Shaping a nanobody against a Paracoccus carph-isopro domain protein

The surface this nanobody covers is a mostly helical patch of a carph-isopro domain-containing protein from Paracoccus, where nonpolar side chains lie among positively charged ones.

Target sequence: MTYAHRIIQKFGGVRAAAAACRKAPSTVQGWKDRGSIPDAEKPLVLAAAIRNGIAISRDDFWPIDSTTSEDAA

Starting nanobody: EVKLVESGGGLVQPGGSLRLSCAASGSDISMYVMGWYRQTPGKQRDLVADIDIDGNTVYGDSVKGRFTISRDNTKNTVYLQMNSLKPEDTAVYYCYGIDSLVDDYWGQGTQVTVSS

The predicted pose of the binder on its target:
């Protein structure tokens, strides 16, 4: 499961995430389909998580598993 | 890395207005989500407003139509215009920012008191 999919699930799905982020459902569906959230959009997603009391942090926005090695560069 | 300093709080009568400022230093905030939360003693903090890099805003339900958030990237500052103030708006108001690395930053807060 991609990090984008996992974040969207924490909101309660595409429509819930879209409502929380004040984005069109098609935009959030695009994030889920690509498995990534554009870097410019990540701050507003965290802002939405904070507004809604959803346990999301910086570490949720970067790939889990083997992809965390890119943070070392 | 960014330092946020709030100002403009104070005592105001019901129905009055205040303008809060959040001056940022250490980093350019043009690419940050910036906003305001408020907290009364013994309660969780409440969203007041935030504004994204495109200028899109979100407001708390209790302040919609009365408060306006804005940003001036040339001054590296975010403003909160508070009109038609009510006693229930009394709180400590915190500026916050979220950068492109999804790190969040908070100011120390400024007291707003709405009372006769």
């Amino acid at each position: 499961m991609t990090y984008a999919h996992r974040i969207i699930q924490k909101f309660g799905g595409v429509r819930a995430a879209a409502a929380a982020c004040r984005k069109a459902p098609s935009t959030v569906q695009g994030w889920k389909d690509r498995g990534s959230i554009p870097d410019a959009e990540k701050p507003l997603v965290l802002a939405a998580a904070i507004r809604n009391g959803i346990a999301i942090s910086r570490d949720d926005f970067w790939p889990i598993d083997s992809t965390t090695s890119e943070d070392a560069a | 890395e960014v330092k946020l300093v709030e100002s403009g709080g104070g005592l105001v009568q019901p129905g009055g207005s205040l303008r809060l400022s959040c001056a940022a230093s250490g980093s350019d905030i043009s690419m940050y989500v910036m906003g305001w939360y408020r907290q009364t003693p013994g309660k969780q903090r409440d969203l007041v407003a935030d504004i994204d890099i495109d200028g899109n805003t979100v407001y708390g339900d209790s302040v919609k139509g009365r408060f306006t958030i804005s940003r001036d990237n040339t001054k590296n500052t975010v403003y909160l215009q508070m009109n038609s103030l009510k006693p229930e708006d009394t709180a400590v108001y915190y500026c916050y920012g979220i950068d492109s690395l999804v790190d969040d930053y908070w100011g120390q807060g400024t007291q707003v008191t709405v009372s006769s």

Positions are counted sequentially along each chain, without an antibody numbering scheme. All structures and binding outcomes here are computed predictions, and none has been measured.

At the start, the binder's V33 in CDR1 and I98 and V102 in CDR3 cover target K42, P43, L44, L46, A47 and F61. Binder Y37, L47, D50 and V58 gather around target I50, R51 and R22, while binder D103 pairs with target R58. Each variant is made from the best design so far, called the parent, and compared with it. Changes carry forward only when the variant improves on its parent.

The first variant changes D to Y at position 50 and I to L at position 53, both in CDR2. D50 forms a salt bridge with target R51, and I53 grazes target A40. The variant is expected to be a much weaker binder. It has no reliable placement on the target, so its contacts are unknown, but losing the charge that pairs with R51 is a plausible cause.

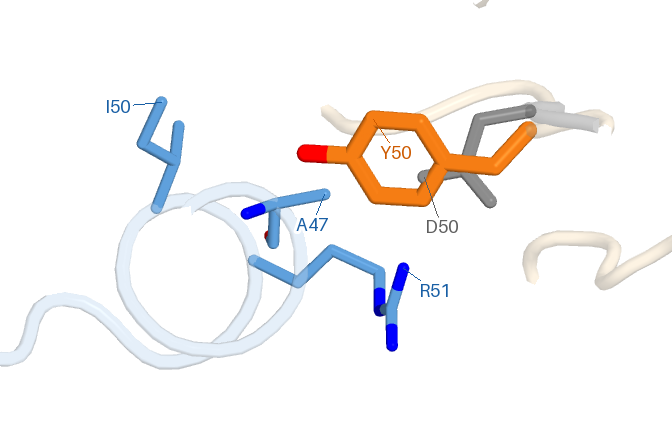
D to Y at position 50, overlaid on the parent's pose, with the old side chain gray, the new one orange and target A47, I50 and R51 blue. Only one of the repeated predictions is pictured each time, with dashes for its possible hydrogen bonds; the text goes by what most predictions agree on, which may be fewer bonds.

Next come V to I at position 33 and I to E at position 53. V33 rests on target P43 and L44, while I53 only brushes A40. This variant is expected to bind about as well as the parent. I33 also reaches target A47, E53 finds no lasting partner, and extra packing appears elsewhere on target I50 and P43. Added contact does not always bring a predicted gain.

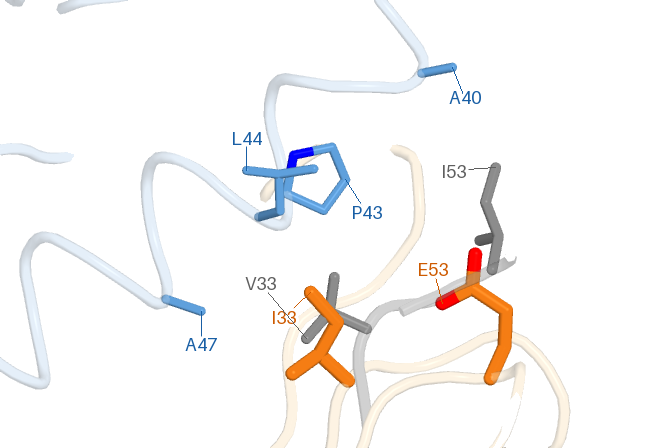
V to I at position 33 and I to E at position 53, with target A40, P43, L44 and A47.

In CDR3, a variant changes L to Q at position 101 and V to I at position 102. L101 lightly touches target R58 and W62, and V102 sits against K42, L46 and F61. A weaker binder is expected. Q101 retains only a faint contact with R58, while I102 adds target P43 and R58. Isoleucine may fit less comfortably, or glutamine may carry the cost; the contacts do not settle it.

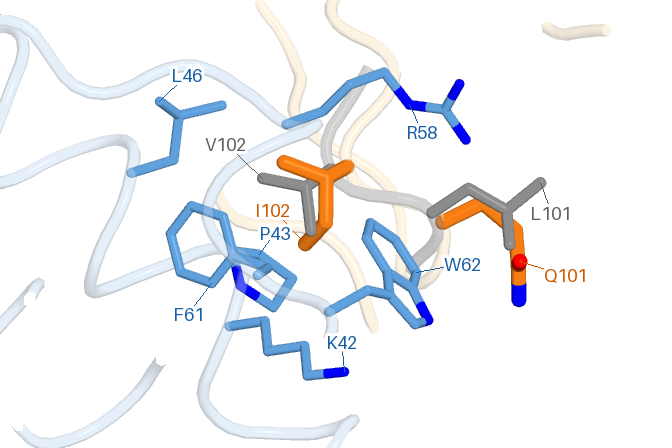
L to Q at position 101 and V to I at position 102, among target K42, L46, R58, F61 and W62.

Another variant pairs V to P at position 33 with L to N at position 101. The valine lies on target P43 and L44, and the leucine skims R58 and W62. The result is expected to be a far weaker binder, and no dependable complex emerges. Proline restricts the backbone and removes an amide hydrogen, so it may distort the end of CDR1.

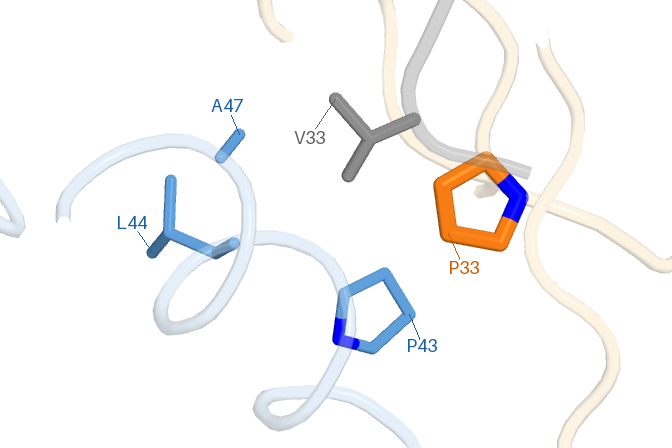
V to P at position 33, beside target P43, L44 and A47.

Now take Y to S at position 32 and D to Y at position 103. Y32 in CDR1 has no regular target contact, and D103 in CDR3 makes a salt bridge with target R58. This variant is expected to be a stronger binder and becomes the parent. S32 stays out of contact, while Y103 lies against R58. That arginine also gains packing from binder V102 and a hydrogen bond from the backbone of binder L101. A closer fit of the loop may outweigh the lost charge pair, though neither change is tested alone.

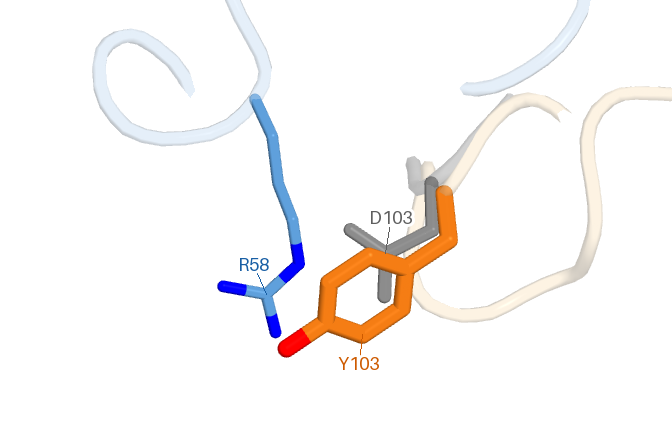
D to Y at position 103, beside target R58.

In CDR2, D to R at position 50 comes with V to D at position 58. D50 pairs with target R51, and V58 leans on target R22 and R51. The prediction is a much weaker binder, with no trustworthy pose. An arginine at position 50 probably repels R51, and the new acid at position 58 apparently cannot compensate.

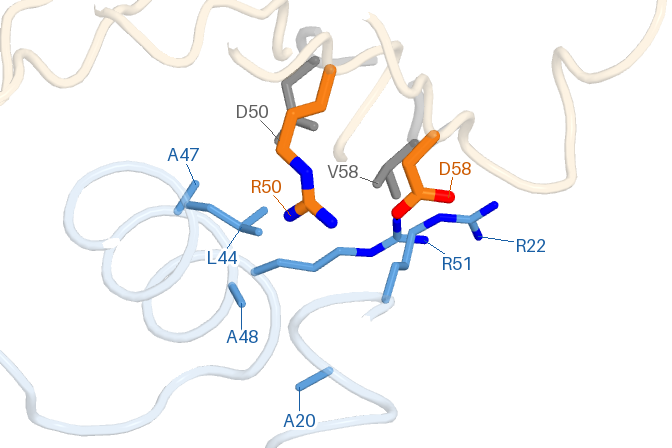
D to R at position 50 and V to D at position 58, with target R22, L44, A47 and R51.

The next changes are I to V at position 98 and Y to W at position 103. I98 spans target P43, L46 and A47, and Y103 rests on R58. This design is expected to be a far weaker binder. V98 no longer reaches A47, while W103 spreads over target L46, S57, R58 and F61. The shorter side chain may leave a gap, or the larger ring may strain the loop's fit.

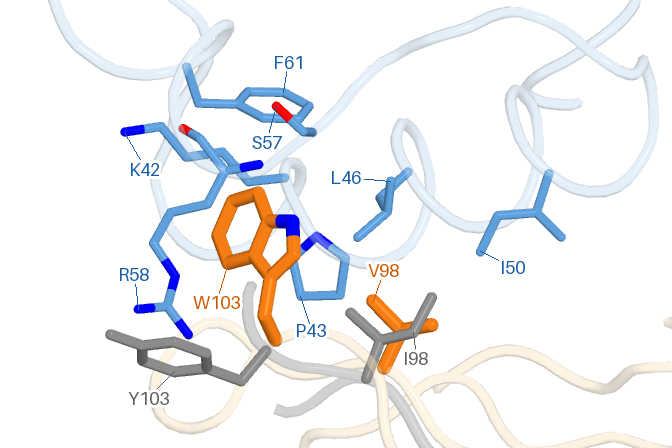
I to V at position 98 and Y to W at position 103, with target P43, L46, S57, R58 and F61.

Consider V to I at position 58 with Y to N at position 103. Binder V58 contacts target R22 and R51, and Y103 contacts target R58. Predicted binding is essentially unchanged. I58 keeps both partners, and N103 hydrogen bonds to R58. Arginine offers both a surface to lie against and hydrogen bond donors, which may let quite different residues serve at position 103.

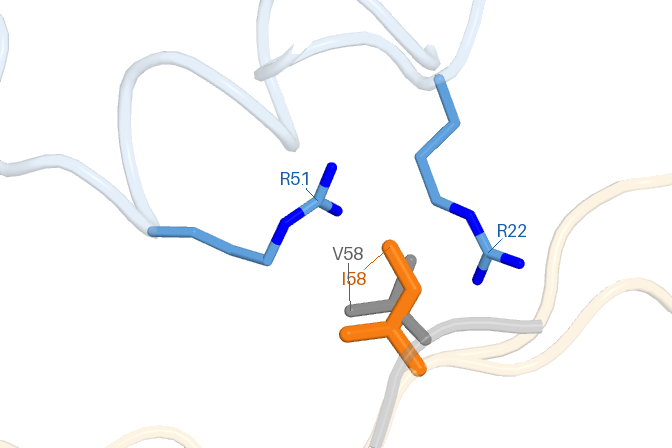
V to I at position 58, beside target R22 and R51.

A further variant makes V to A at position 102 and Y to I at position 103. In this parent, V102 nestles among target K42, L46, R58, F61 and W62, with Y103 on R58. The variant is expected to be a weaker binder. A102 keeps only R58 and F61, and although I103 still meets R58, the backbone hydrogen bond from binder L101 disappears. Alanine probably underfills the site, and I103 may also shift the loop.

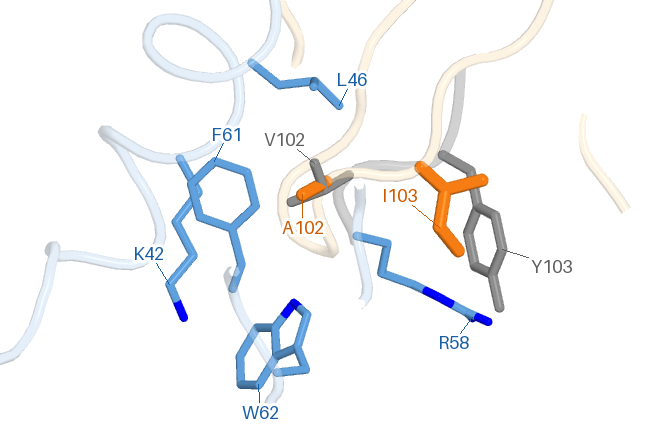
V to A at position 102 and Y to I at position 103, among target K42, L46, R58, F61 and W62.

D to L at position 50 is then combined with I to E at position 98. D50 is the partner of target R51, and I98 covers target P43, L46 and A47. A much weaker binder is expected, and its position on the target is uncertain. Either change could be responsible, since one removes a salt bridge and the other brings a charge to a nonpolar surface.

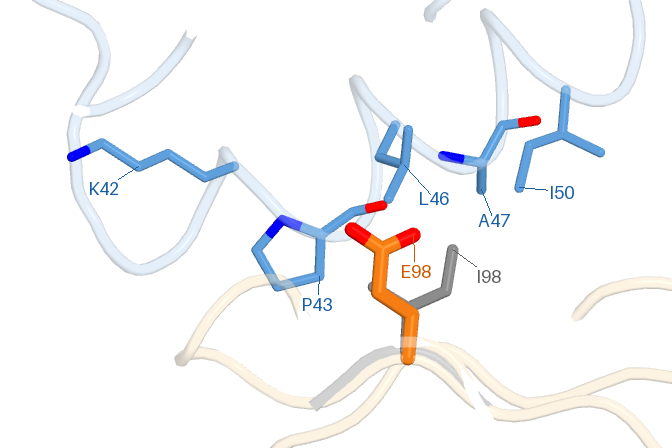
I to E at position 98, overlaid on the parent's pose near target P43, L46, A47 and I50.

Two neighbors change next, I to L at position 98 and D to F at position 99. I98 lies across target P43, L46 and A47, whereas D99 just reaches P43. This variant is expected to be a far weaker binder, with no credible pose to inspect. Leucine branches differently from isoleucine and may fit poorly, or replacing the aspartate with a large ring may reshape CDR3.

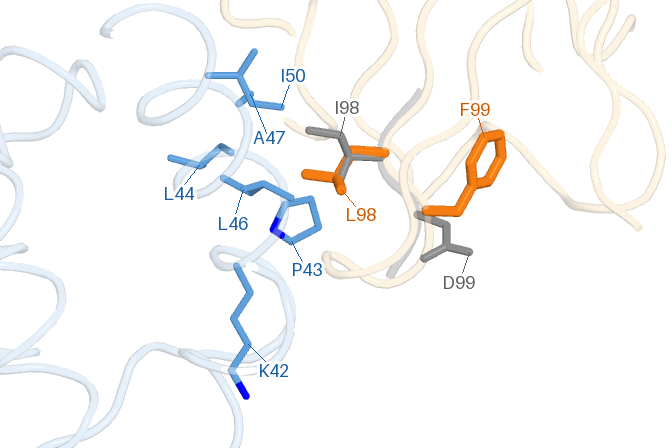
I to L at position 98 and D to F at position 99, overlaid on the parent's pose near target P43, L46 and A47.

The following variant has D to G at position 50 and S to N at position 100. The aspartate bridges to target R51, and the serine grazes target P43. It is expected to be a much weaker binder and cannot be placed with confidence. Glycine offers R51 no side chain, which seems a likelier cause than the change at the lightly engaged position 100.

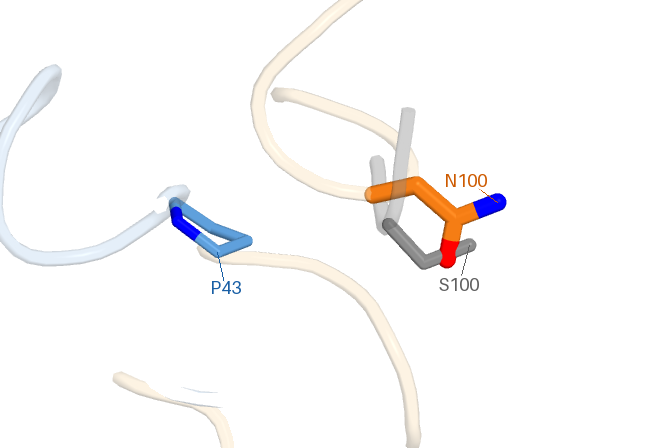
S to N at position 100, overlaid on the parent's pose beside target P43.

D to L at position 50 now accompanies V to L at position 102. D50 pairs with target R51, while V102 touches target K42, L46, R58, F61 and W62. The expectation is a far weaker binder, again without a settled pose. Leucine may crowd the valine's site, but loss of D50 is common to several such results and could be enough.

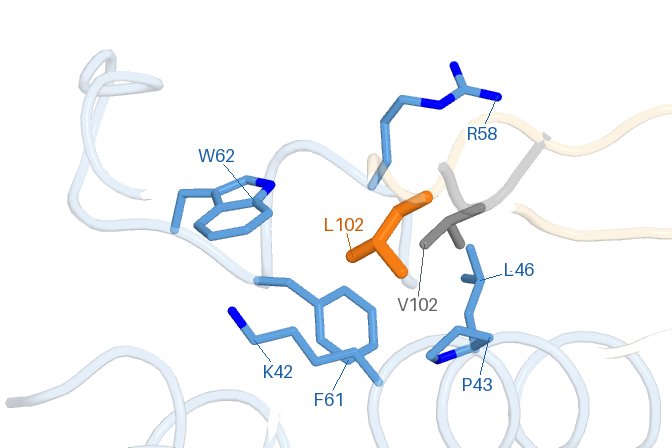
V to L at position 102, among target K42, L46, R58, F61 and W62.

Next are D to L at position 52 and L to N at position 101. D52 in CDR2 brushes target L44, and L101 hydrogen bonds through its backbone to target R58. The variant is expected to be a comparable binder. L52 only skims target L44 and R51, and N101 keeps the bond, which needs no particular side chain. This tolerance suggests that proline at position 33 was the problem when N101 appeared earlier, although the parent differed.

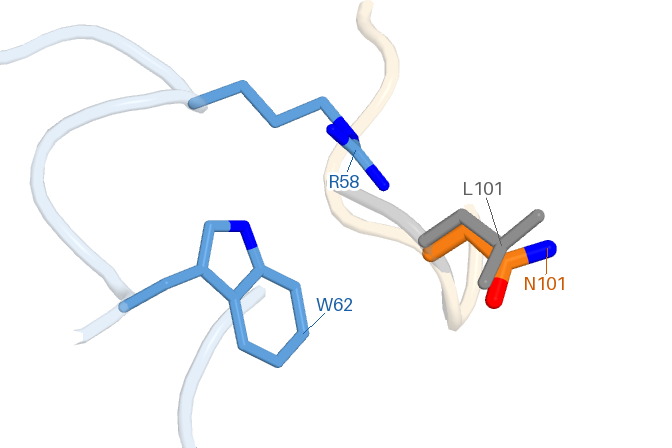
L to N at position 101, beside target R58 and W62.

Another pairing is D to S at position 52 with V to N at position 102. D52 has a marginal contact with target L44, and V102 sits among target K42, L46, R58, F61 and W62. A much weaker binder is predicted. S52 has no steady partner, and N102 loses F61 and W62. A polar amide is probably a poor match for those aromatic side chains, since it must shed water to approach them.

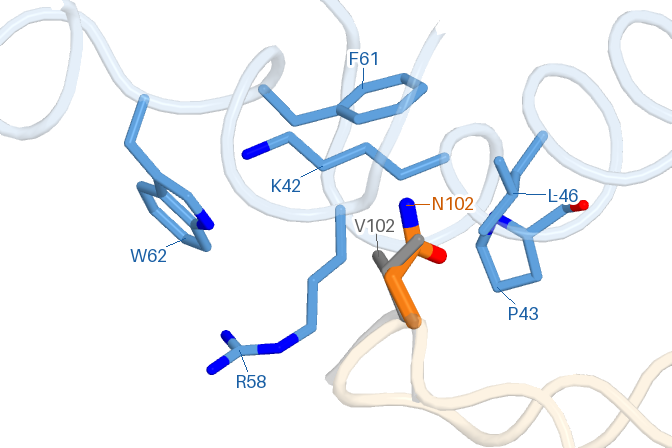
V to N at position 102, among target K42, L46, R58, F61 and W62.

Within CDR3, take S to F at position 100 and L to Y at position 101. S100 scarcely meets target P43, and L101 makes its backbone bond to target R58. The variant is expected to be a stronger binder, so both changes carry forward. F100 settles against target D39 and A40, while Y101 preserves the bond. The phenyl ring extends the covered surface and is the likelier contributor, though the changes are not separated.

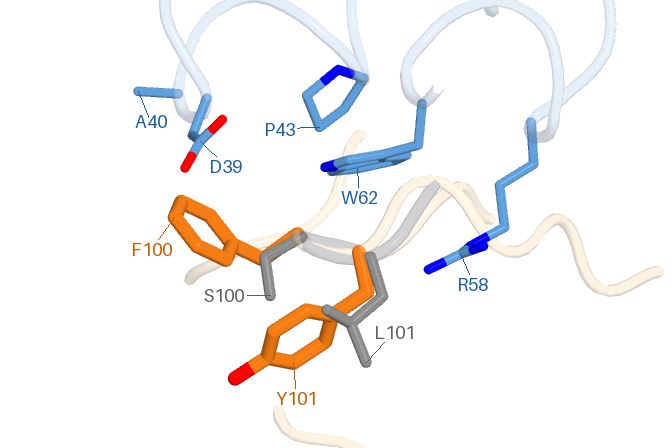
S to F at position 100 and L to Y at position 101, with target D39, A40, P43, R58 and W62.

This parent receives I to R at position 53 in CDR2 and D to V at position 104 in CDR3. Neither old residue holds a steady target contact here. The outcome is expected to be a stronger binder, and it becomes the parent. R53 hydrogen bonds to the backbone of target A40, and V104 lightly touches target L46. The long arginine can plausibly reach a carbonyl to which isoleucine cannot bond, and valine may suit the nonpolar neighborhood better than aspartate.

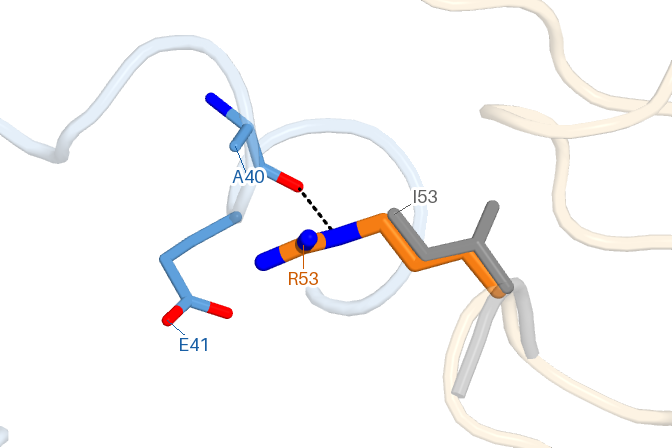
I to R at position 53, beside target A40 and E41.

Then come R to I at position 53 and Y to R at position 101. R53 bonds to the backbone of target A40, and the backbone of Y101 bonds to target R58. This variant is expected to be a weaker binder. I53 merely brushes A40, while R101 keeps its backbone bond. The result fits a useful role for R53, but a new positive charge near target R58 could also cost something.

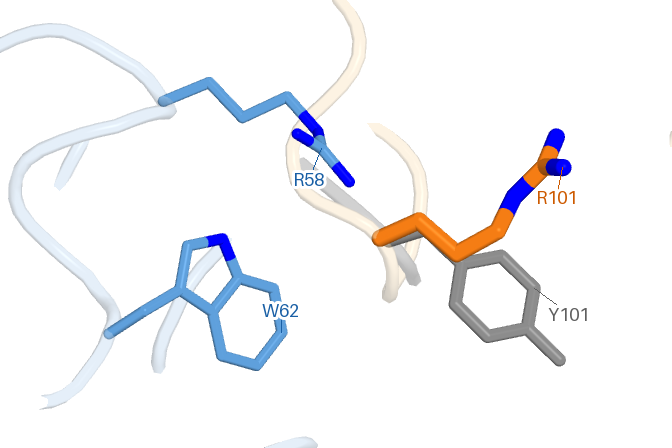
Y to R at position 101, beside target R58 and W62.

Now consider Y to P at position 103 and V to L at position 104. Y103 lies against target R58, and V104 grazes target L46. A far weaker binder is expected. P103 hardly meets R58, binder Y101 loses its backbone bond, and binder V102 loses target K42 and L46. New contacts, including L104 on target I50 and a backbone bond from binder T57 to target R22, do not compensate. Proline probably bends CDR3 out of its fit.

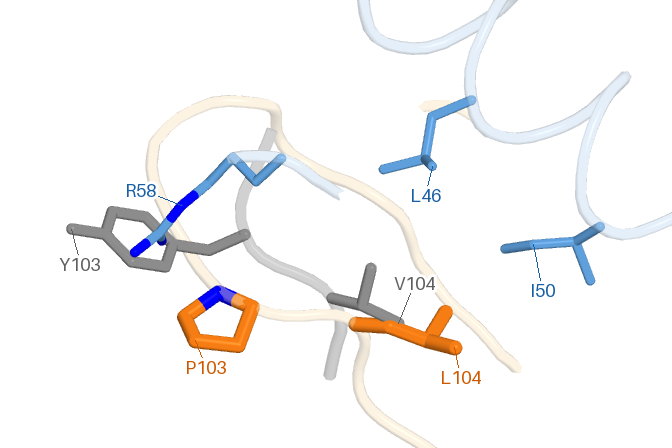
Y to P at position 103 and V to L at position 104, with target L46, I50 and R58.

The best design overall carries Y to S at position 32, I to R at position 53, S to F at position 100, L to Y at position 101, D to Y at position 103 and D to V at position 104. It is expected to be a much stronger binder than the starting nanobody, and its interface is predicted with confidence.

Final sequence: EVKLVESGGGLVQPGGSLRLSCAASGSDISMSVMGWYRQTPGKQRDLVADIDRDGNTVYGDSVKGRFTISRDNTKNTVYLQMNSLKPEDTAVYYCYGIDFYVYVYWGQGTQVTVSS

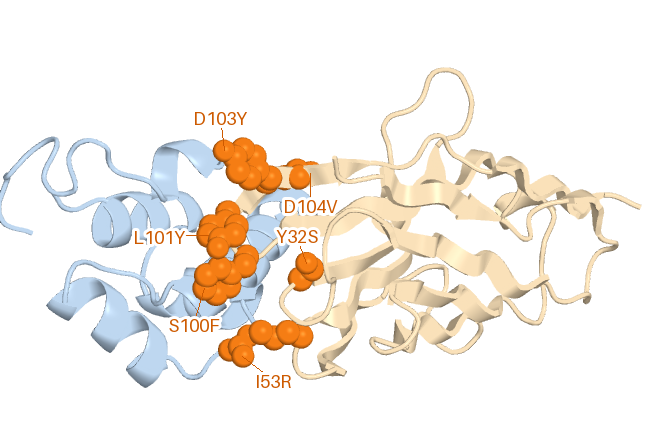
The whole final complex, with the target pale blue, the binder pale orange and the side chains that differ from the start as orange spheres.

Against this target, the predictions favor a closely fitted nonpolar center. Binder V33 and I98 cover target P43, L44, L46 and A47, and binder V102 sits among target K42, L46, R58, F61 and W62. Position 33 appears to accept isoleucine, but every variant altering 98 or 102 is expected to bind more weakly. Beside this center, the predictions favor aspartate at binder position 50 to pair with target R51, with binder Y37, L47 and V58 packing on target I50, R51 and R22.

At the edges, they favor a tyrosine, or perhaps an asparagine, at binder position 103 to meet target R58, along with a backbone bond from position 101, where the side chain can vary. They also favor an aromatic ring at binder position 100 over target D39 and A40, and a long hydrogen bond donor at position 53 reaching the backbone of A40. Because all changes come in pairs, these preferences remain inferences. The predictions argue against removing the binder's acid at 50, placing polar or differently shaped side chains at 98 or 102, and putting proline at 33 or 103.